Changes to a Minibinder for a Massilia STAS/SEC14 Domain Protein

The target is the STAS/SEC14 domain-containing protein from Massilia, shown here as a sequence that may be one domain of it: MSKFRPHGNYKLRLDGRILVSDLQGPWNLELVDAWMRAAYPMVKELAATGPHVHLTVVTGSLLCTPESLDRLTEVIVYTTAHMKCVGNPVVAAAEVEGRALFEPMYARIYDGSPPRGLFYDIETAKTWALELLAKEGF

The binder is a minibinder of 79 residues, and its starting sequence is: NEEEEVSLDLEDFLYKILSLFQMVDWAMEKDGDKVDFDELEEITLDEVEKIAKKYGVDDEVRRALKEFIRELFRELRRR

Folding the sequences together gives this model.
């Protein structure tokens, strides 16, 4: 199963207290590990001064490997519990591959966890993220 | 690398199909009690159709993939 070449690309940017990840799928565990390693110092700095939202914008495909989903779940739990993450919105346009399959899985990954959402456009997701931060006094 | 580039389309197709099957299996493992099998099967068949059409897979192979998925779901329902 893991004999395939590395898949996916990511880019990180900060928009105030919103850490934005632009993720191009499909992806695998190797990408998730590299992505989280790159994000860690940014999240650590944000956590030193208050809450943050991690907003992920997906293009191309939402298809990924099970170990990627497990790792993402672990990171979400960890950052919520220890690094003041107050939300994990995901943006994917309707035509993004695998969205219909991902939608029910996303609800289950986060069930009982911090506020979550799957959105079609970044402006709606960003508005929601700002509302979460405002609830924290930011 | 022309050999690498030719194999990338096939590799990309296989990766997506395998990932799709594995995501279905993951969903069943994590929350199978709440899974609507008919809905999940319909979604999975629809996604396979879209991927197969995107990569220009002929109708015979596309039908075989969909029949394989139906058999997979028959097996999943027995668990």
């Amino acid at each position: 199963m893991s004999k395939f070449r590395p898949h996916g690309n990511y880019k990180l940017r900060l928009d105030g207290r919103i850490l934005v990840s632009d993720l191009q799928g499909p992806w695998n565990l190797e990408l998730v590990d590299a992505w989280m390693r790159a994000a860690y110092p940014m999240v650590k700095e944000l956590a030193a001064t208050g809450p943050h939202v991690h907003l992920t914008v997906v293009t191309g495909s939402l298809l990924c490997t099970p170990e990627s989903l497990d790792r993402l779940t672990e990171v979400i739990v960890y950052t919520t519990a220890h690094m003041k993450c107050v939300g994990n919105p995901v943006v994917a346009a309707a035509e993004v591959e695998g969205r219909a399959l991902f939608e029910p899985m996303y609800a289950r990954i986060y069930d009982g966890s911090p506020p979550r959402g799957l959105f079609y456009d970044i402006e709606t997701a960003k508005t929601w993220a700002l509302e979460l931060l405002a609830k924290e006094g930011f | 690398n022309e050999e690498e580039e030719v194999s990338l389309d096939l590799e990309d197709f296989l990766y997506k199909i395998l990932s799709l099957f594995q995501m279905v299996d993951w969903a069943m493992e994590k929350d199978g009690d709440k899974v609507d099998f008919d809905e999940l099967e319909e979604i999975t068949l629809d996604e396979v159709e879209k991927i197969a059409k995107k990569y220009g897979v002929d109708d015979e192979v596309r039908r075989a993939l969909k029949e394989f998925i139906r058999e997979l779901f028959r097996e999943l329902r027995r668990r």

The structures and the rankings below all come from computation, and none of them has been measured in a laboratory.

1. What does K34F do, when K34 sits in the loop after the binder's first helix and has no steady contact with the target? The design ranks about level with the starting sequence, so K34 stays in the template. F34 does find a partner, packing against the target's P104. A likely reading is that one added hydrophobic contact at this edge is too little to matter.

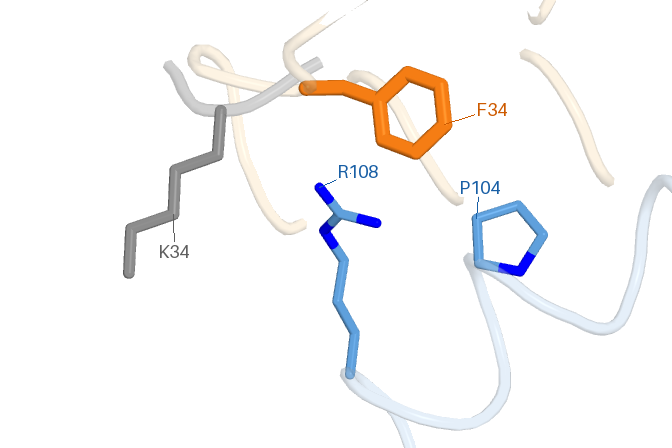
Close-up of K34F, with the old side chain in gray, the new one in orange and the target's P104 and R108 in blue. The close-ups each come from a single predicted structure, whose polar contacts are dashed; only those that persist from model to model count as bonds in the text.

2. How does the template respond to E11K/M23V, two replacements in helix 1? E11 packs on the target's F4 and forms a salt bridge with R5, while M23 lies against L63, L101 and M105. The design ranks worse, and both original residues stay. Neither K11 nor V23 is placed with confidence. K11 would bring a positive charge towards the positive R5, and V23 is smaller than methionine, so either could plausibly hurt. The pair was tried together, so the blame can't be divided.

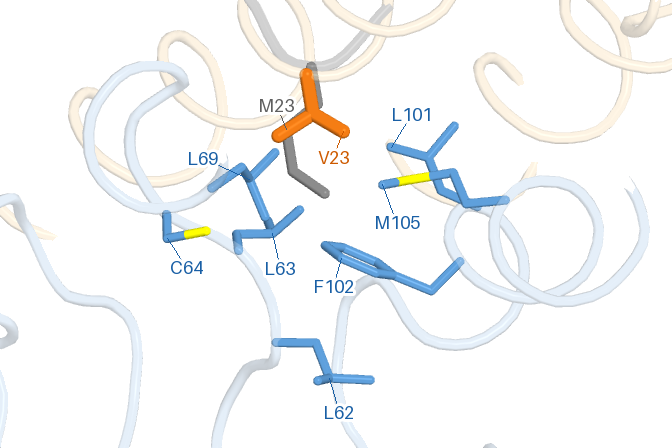
Close-up of M23V, with the target's L62, L63, C64, L69, L101, F102 and M105.

3. Can V35N/E47M improve the template? V35 is a loop residue with no steady target contact. E47, in helix 2, uses its side chain to hydrogen-bond to the backbone of the target's G98. This design ranks worse, and the template is unchanged. The model settles on no clear position for N35 or M47. Methionine can't replace glutamate's hydrogen bond, which may be part of the cost, but the share due to V35N is unknown.

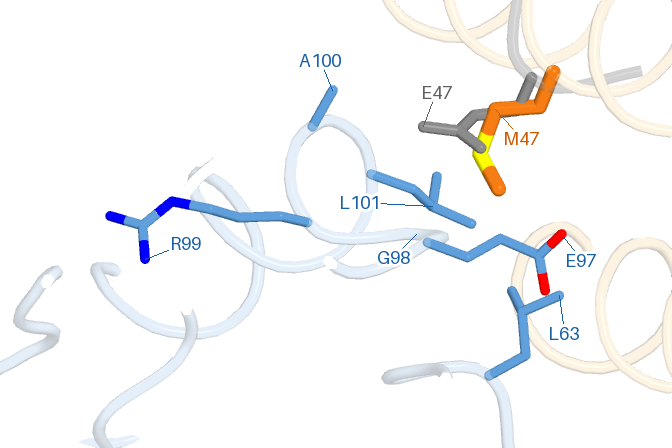
Close-up of E47M, with the target's L63, E97, G98, R99, A100 and L101.

4. What if M23 is changed alone, as M23A? In the template this helix 1 methionine packs on the target's L63, L101 and M105, all hydrophobic. The design ranks worse, so M23 remains. The contacts of A23 are not confidently predicted. Alanine is much smaller than methionine, and the likely reason is that it offers too little hydrophobic surface here. With no second replacement involved, the loss belongs to this position.

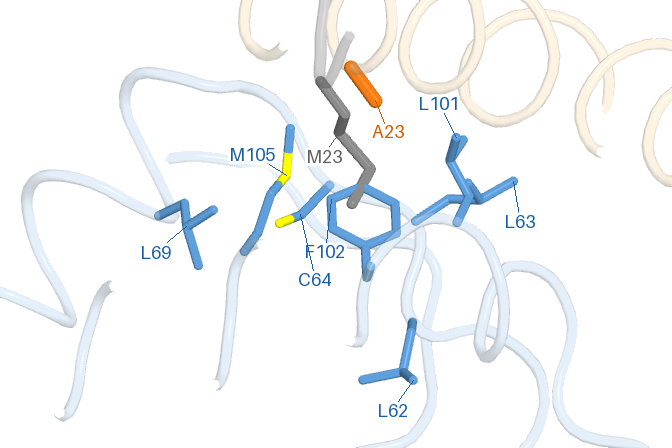
Close-up of M23A, with the target's L62, L63, C64, L69, L101, F102 and M105.

5. Does I43V, a slightly smaller side chain in helix 2, change the outcome? I43 packs on the target's A100 and L101. The ranking hardly moves, and I43 is kept. V43 covers the same two residues, although V24 in helix 1 no longer packs on L101. Both side chains are hydrophobic and similar in size, which probably explains the small effect.

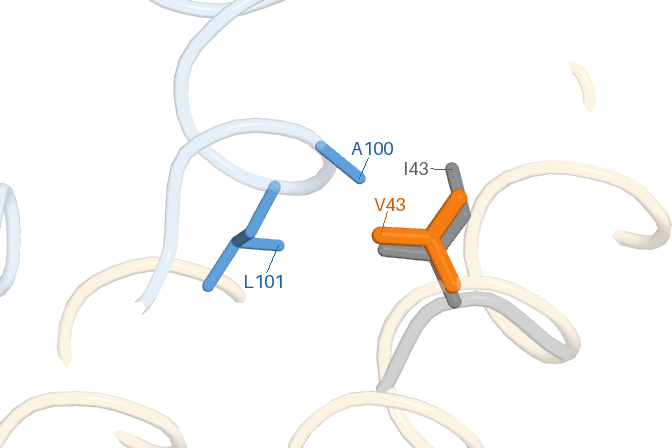
Close-up of I43V, with the target's A100 and L101.

6. How does E47H/I51V compare, with both replacements in helix 2? E47 hydrogen-bonds through its side chain to the backbone of G98, and I51 only grazes the target's L63. The design falls behind the template, ranking worse, and is not carried forward. No dependable contacts are predicted for H47 or V51. Histidine is still polar, so a simple loss of polarity doesn't explain the result, and the two effects can't be separated.

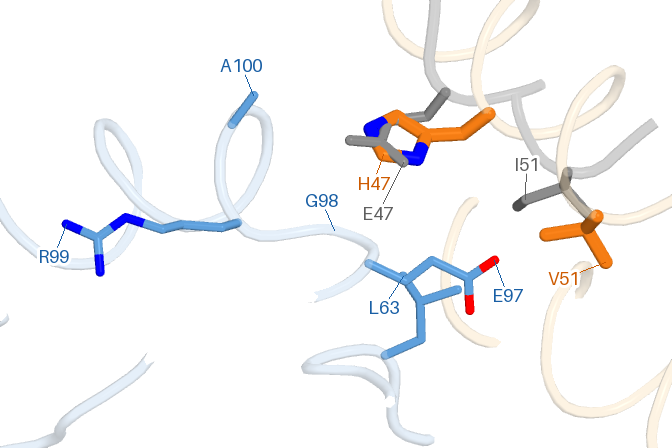
Close-up of E47H and I51V, with the target's L63, E97, G98, R99 and A100.

7. And if I43 becomes leucine, as I43L? The template's isoleucine rests on A100 and L101 of the target. Again there is no real difference in rank, and I43 stays. The placement of L43 is uncertain, so its contacts explain little. As with valine, the replacement keeps a hydrophobic side chain, and that may be what counts here.

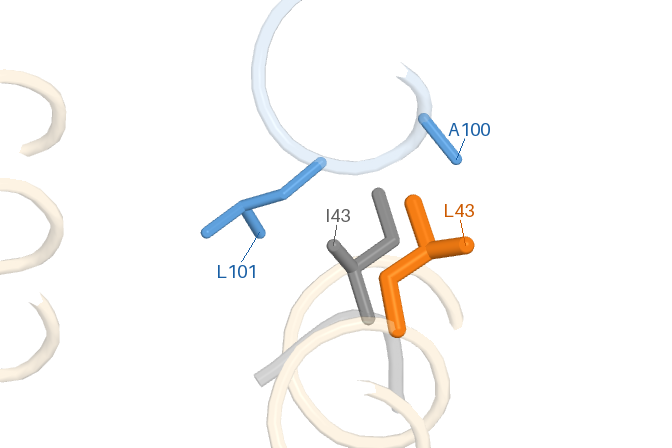
Close-up of I43L, with the target's A100 and L101.

8. What follows from V24A, which trims a helix 1 side chain that packs on the target's L101? This design ranks better and becomes the template, so A24 is carried forward. A24 makes only slight contact with L101 and M105, while the neighbouring M23 now also packs on C64. The smaller side chain may let its neighbours settle better, but the contacts don't show this directly.

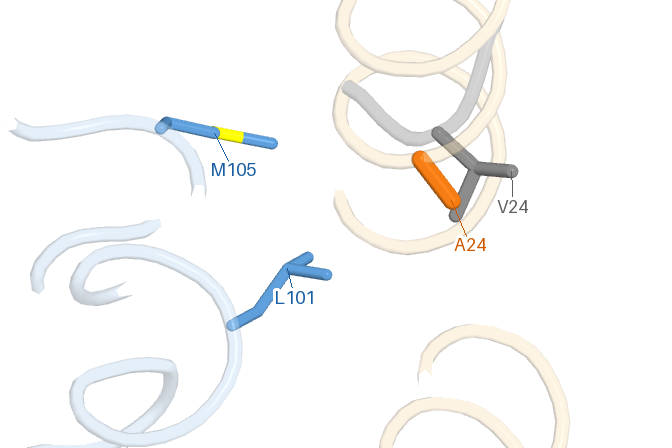
Close-up of V24A, with the target's L101 and M105.

9. What does S19L bring to the new template? S19, in helix 1, has only faint contact with the target's L63 and C64. The design ranks far better, and L19 joins A24 in the template. L19 packs on P26, L63, C64 and T65. Nearby, Y15 gives up its packing on P26 and its hydrogen bond to the backbone of W27, but gains a hydrogen bond to H7, and E47 now packs on G98. The likely gain is hydrophobic surface, since leucine covers a largely nonpolar patch that serine barely reached.

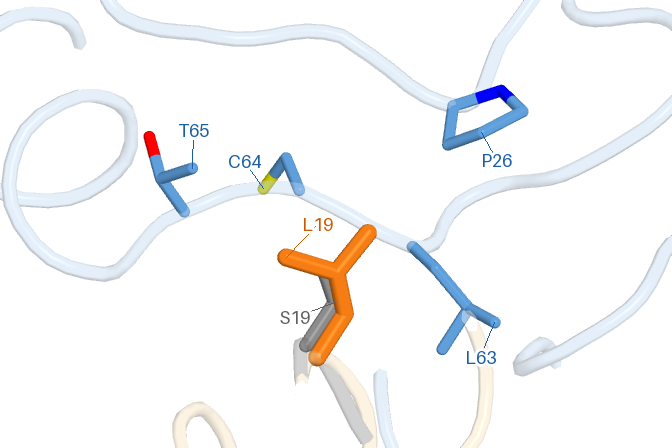
Close-up of S19L, with the target's P26, L63, C64 and T65.

10. Is arginine any different from lysine at position 54, as K54R? K54 lies in helix 2 and forms a salt bridge with the target's E97. The two designs rank about the same, and K54 is retained. R54 keeps the salt bridge, packs on E97 and adds a side-chain hydrogen bond to the backbone of E95. Both residues are positively charged, so the main attraction to E97 is probably already in place with lysine.

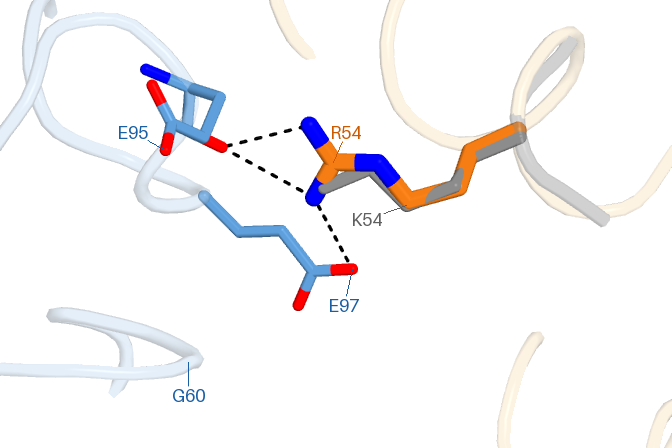
Close-up of K54R, with the target's G60, E95 and E97.

11. What happens with E47L, a hydrophobic residue in place of a charged one? In the current template E47 packs on G98 and hydrogen-bonds through its side chain to that residue's backbone. The design ranks far worse, and E47 stays. L47 packs on both G98 and L101, and M23 also reaches L101, but L20 loses its packing on L63 and L101. More contact at position 47 doesn't make up the difference. The likely cost is the hydrogen bond, which leucine's side chain can't form.

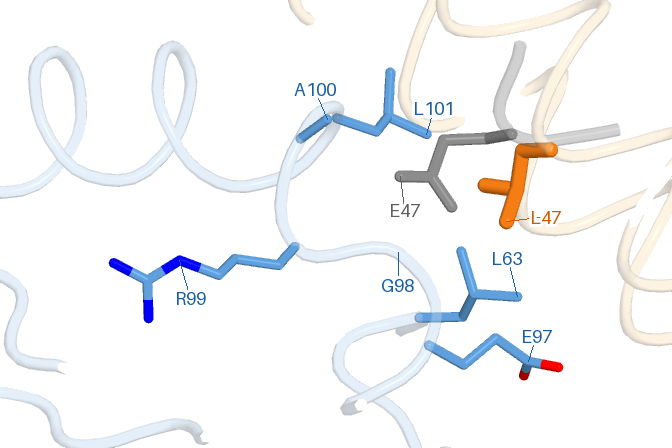
Close-up of E47L, with the target's L63, E97, G98, R99, A100 and L101.

12. Does Y55L matter, when Y55 in helix 2 makes only marginal contact with the target's E97? It does: the design ranks worse, and the tyrosine is kept. L55 has no steady target contact, while M23 gains packing on L101. So small a change at the interface doesn't account for the result, and the cause remains open.

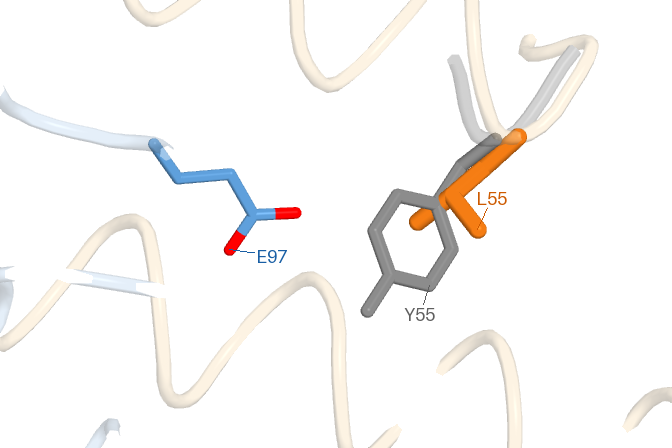
Close-up of Y55L, with the target's E97.

13. How does E47I fare, with a branched hydrophobic side chain where E47 packs on G98 and hydrogen-bonds to its backbone? It ranks worse than the template, which keeps E47. I47 packs on G98 and L101, and M23 picks up L101 as L20 lets it go. As with leucine, hydrophobic packing is gained and the side-chain hydrogen bond is lost, which is the probable reason.

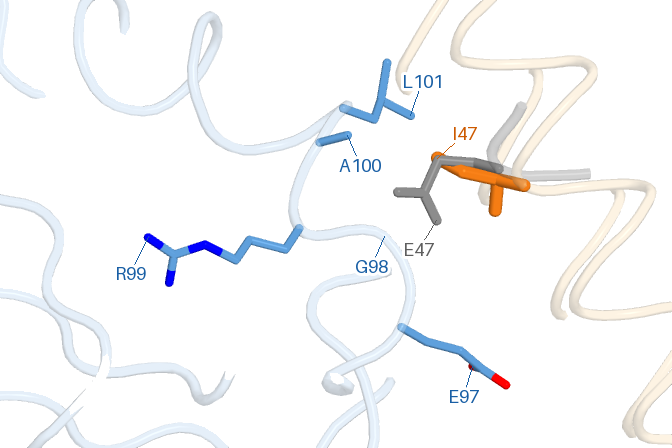
Close-up of E47I, with the target's E97, G98, R99, A100 and L101.

14. What becomes of the template with K16F/K54V, which removes two lysines at once? K16 in helix 1 packs on the target's P26, L63 and E97, and both it and K54 in helix 2 form salt bridges with E97. The design ranks far worse, and both lysines remain. The model is unsure where F16 and V54 sit. Neither can pair with the negative E97, so lost charge attraction is a reasonable explanation, though the share of each replacement is unknown.

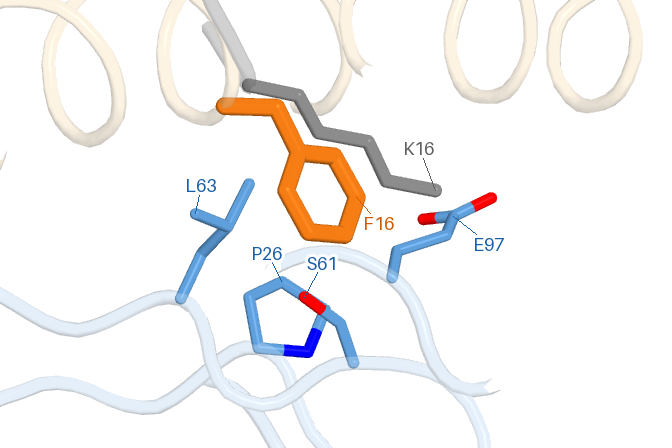
Close-up of K16F, with the target's P26, S61, L63 and E97.

15. What does A27F/D31H do near the end of helix 1? A27 only brushes the target's M105 and R108, while D31, in the loop that follows, packs on R108 and forms a salt bridge with it. The design ranks better, and F27 and H31 enter the template. F27 packs on P104 and M105, and H31 packs on I109. The lost salt bridge to R108 is replaced by one from E39, while K34 packs on R108 and pairs with D111. M23 no longer packs on M105. The added aromatic surface may help, but the two replacements were not tested apart.

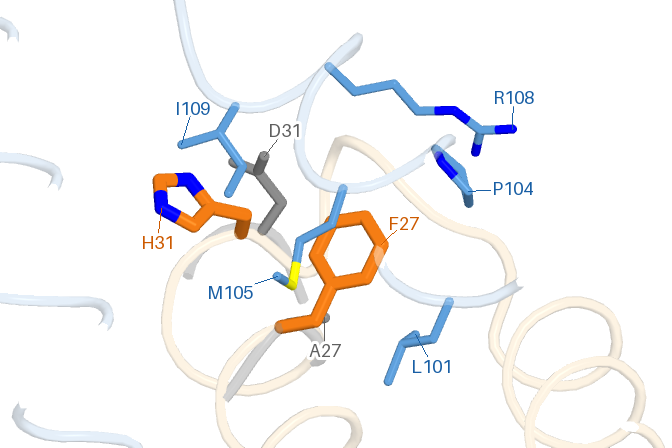
Close-up of A27F and D31H, with the target's L101, P104, M105, R108 and I109.

16. Can K30R/L65R add to this template? K30, in helix 1, forms a salt bridge with the target's D70, and L65, in helix 3, has no steady target contact. The design ranks worse, and neither arginine is kept. R30 preserves the salt bridge to D70, and R65 still touches nothing steadily. M23 and L40 even gain packing, on M105 and L101 respectively. The contacts don't explain the drop, and it can't be assigned to either replacement.

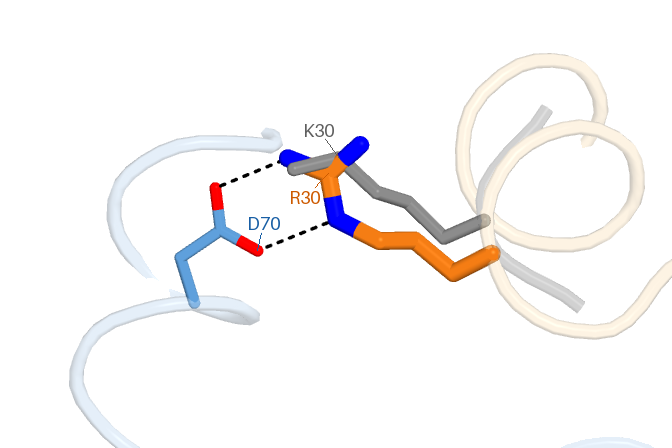
Close-up of K30R, with the target's D70.

17. What if the charge at position 30 is removed, as K30L? The template's K30 pairs with D70 of the target. This design ranks worse, so K30 stays. L30 hardly meets D70. M23 gains packing on M105, but K34 loses its salt bridge with D111 and K54 its packing on E97. The likely reason is that leucine has no charge to offer the negative D70.

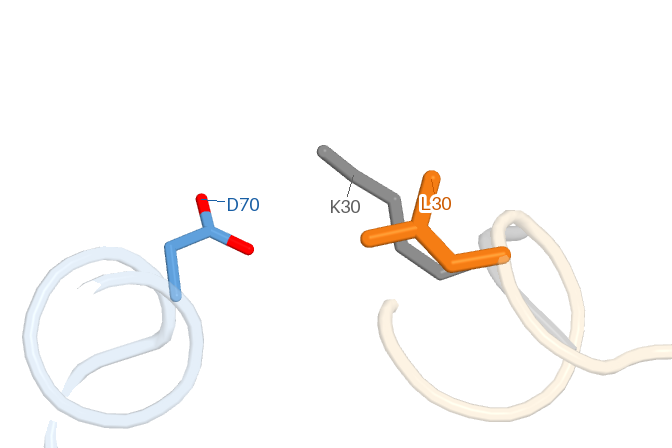
Close-up of K30L, with the target's D70.

The best design overall is the last template, which carries S19L, V24A, A27F and D31H and ranks far better than the starting sequence: NEEEEVSLDLEDFLYKILLLFQMADWFMEKHGDKVDFDELEEITLDEVEKIAKKYGVDDEVRRALKEFIRELFRELRRR

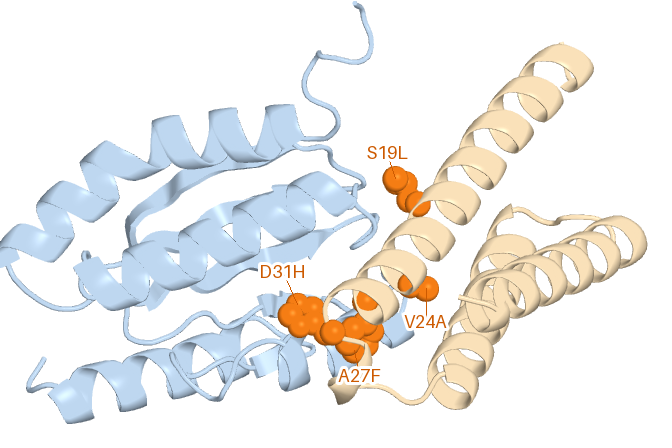
The whole final complex, with the target in pale blue, the binder in pale orange and the side chains that differ from the start as orange spheres.

What does this target want from a binder? The predictions favor a first helix with a hydrophobic face. Leucine at 19 suits the patch formed by P26, L63, C64 and T65, and methionine at 23 does better than alanine. Position 24 favors a small residue. Phenylalanine at 27 and histidine at 31 are favored as a pair, over P104, M105 and I109.

Charge matters around this core. Lysine at 30 suits D70, and leucine there ranks worse. Lysines at 16 and 54 face E97. Arginine serves equally well at 54, while losing both lysines together is strongly disfavored.

On helix 2, position 43 accepts isoleucine, valine or leucine beside A100 and L101. Position 47 favors glutamate, whose side chain hydrogen-bonds to the backbone of G98. Leucine and isoleucine rank worse there despite added packing, and methionine and histidine did so only alongside other changes. Tyrosine at 55 is also worth keeping, for reasons the contacts don't reveal.

The predictions advise against trading a well-placed polar or charged group for extra hydrophobic contact, and against shrinking a side chain that fills the hydrophobic centre, unless, as at position 24, the smaller one ranks better.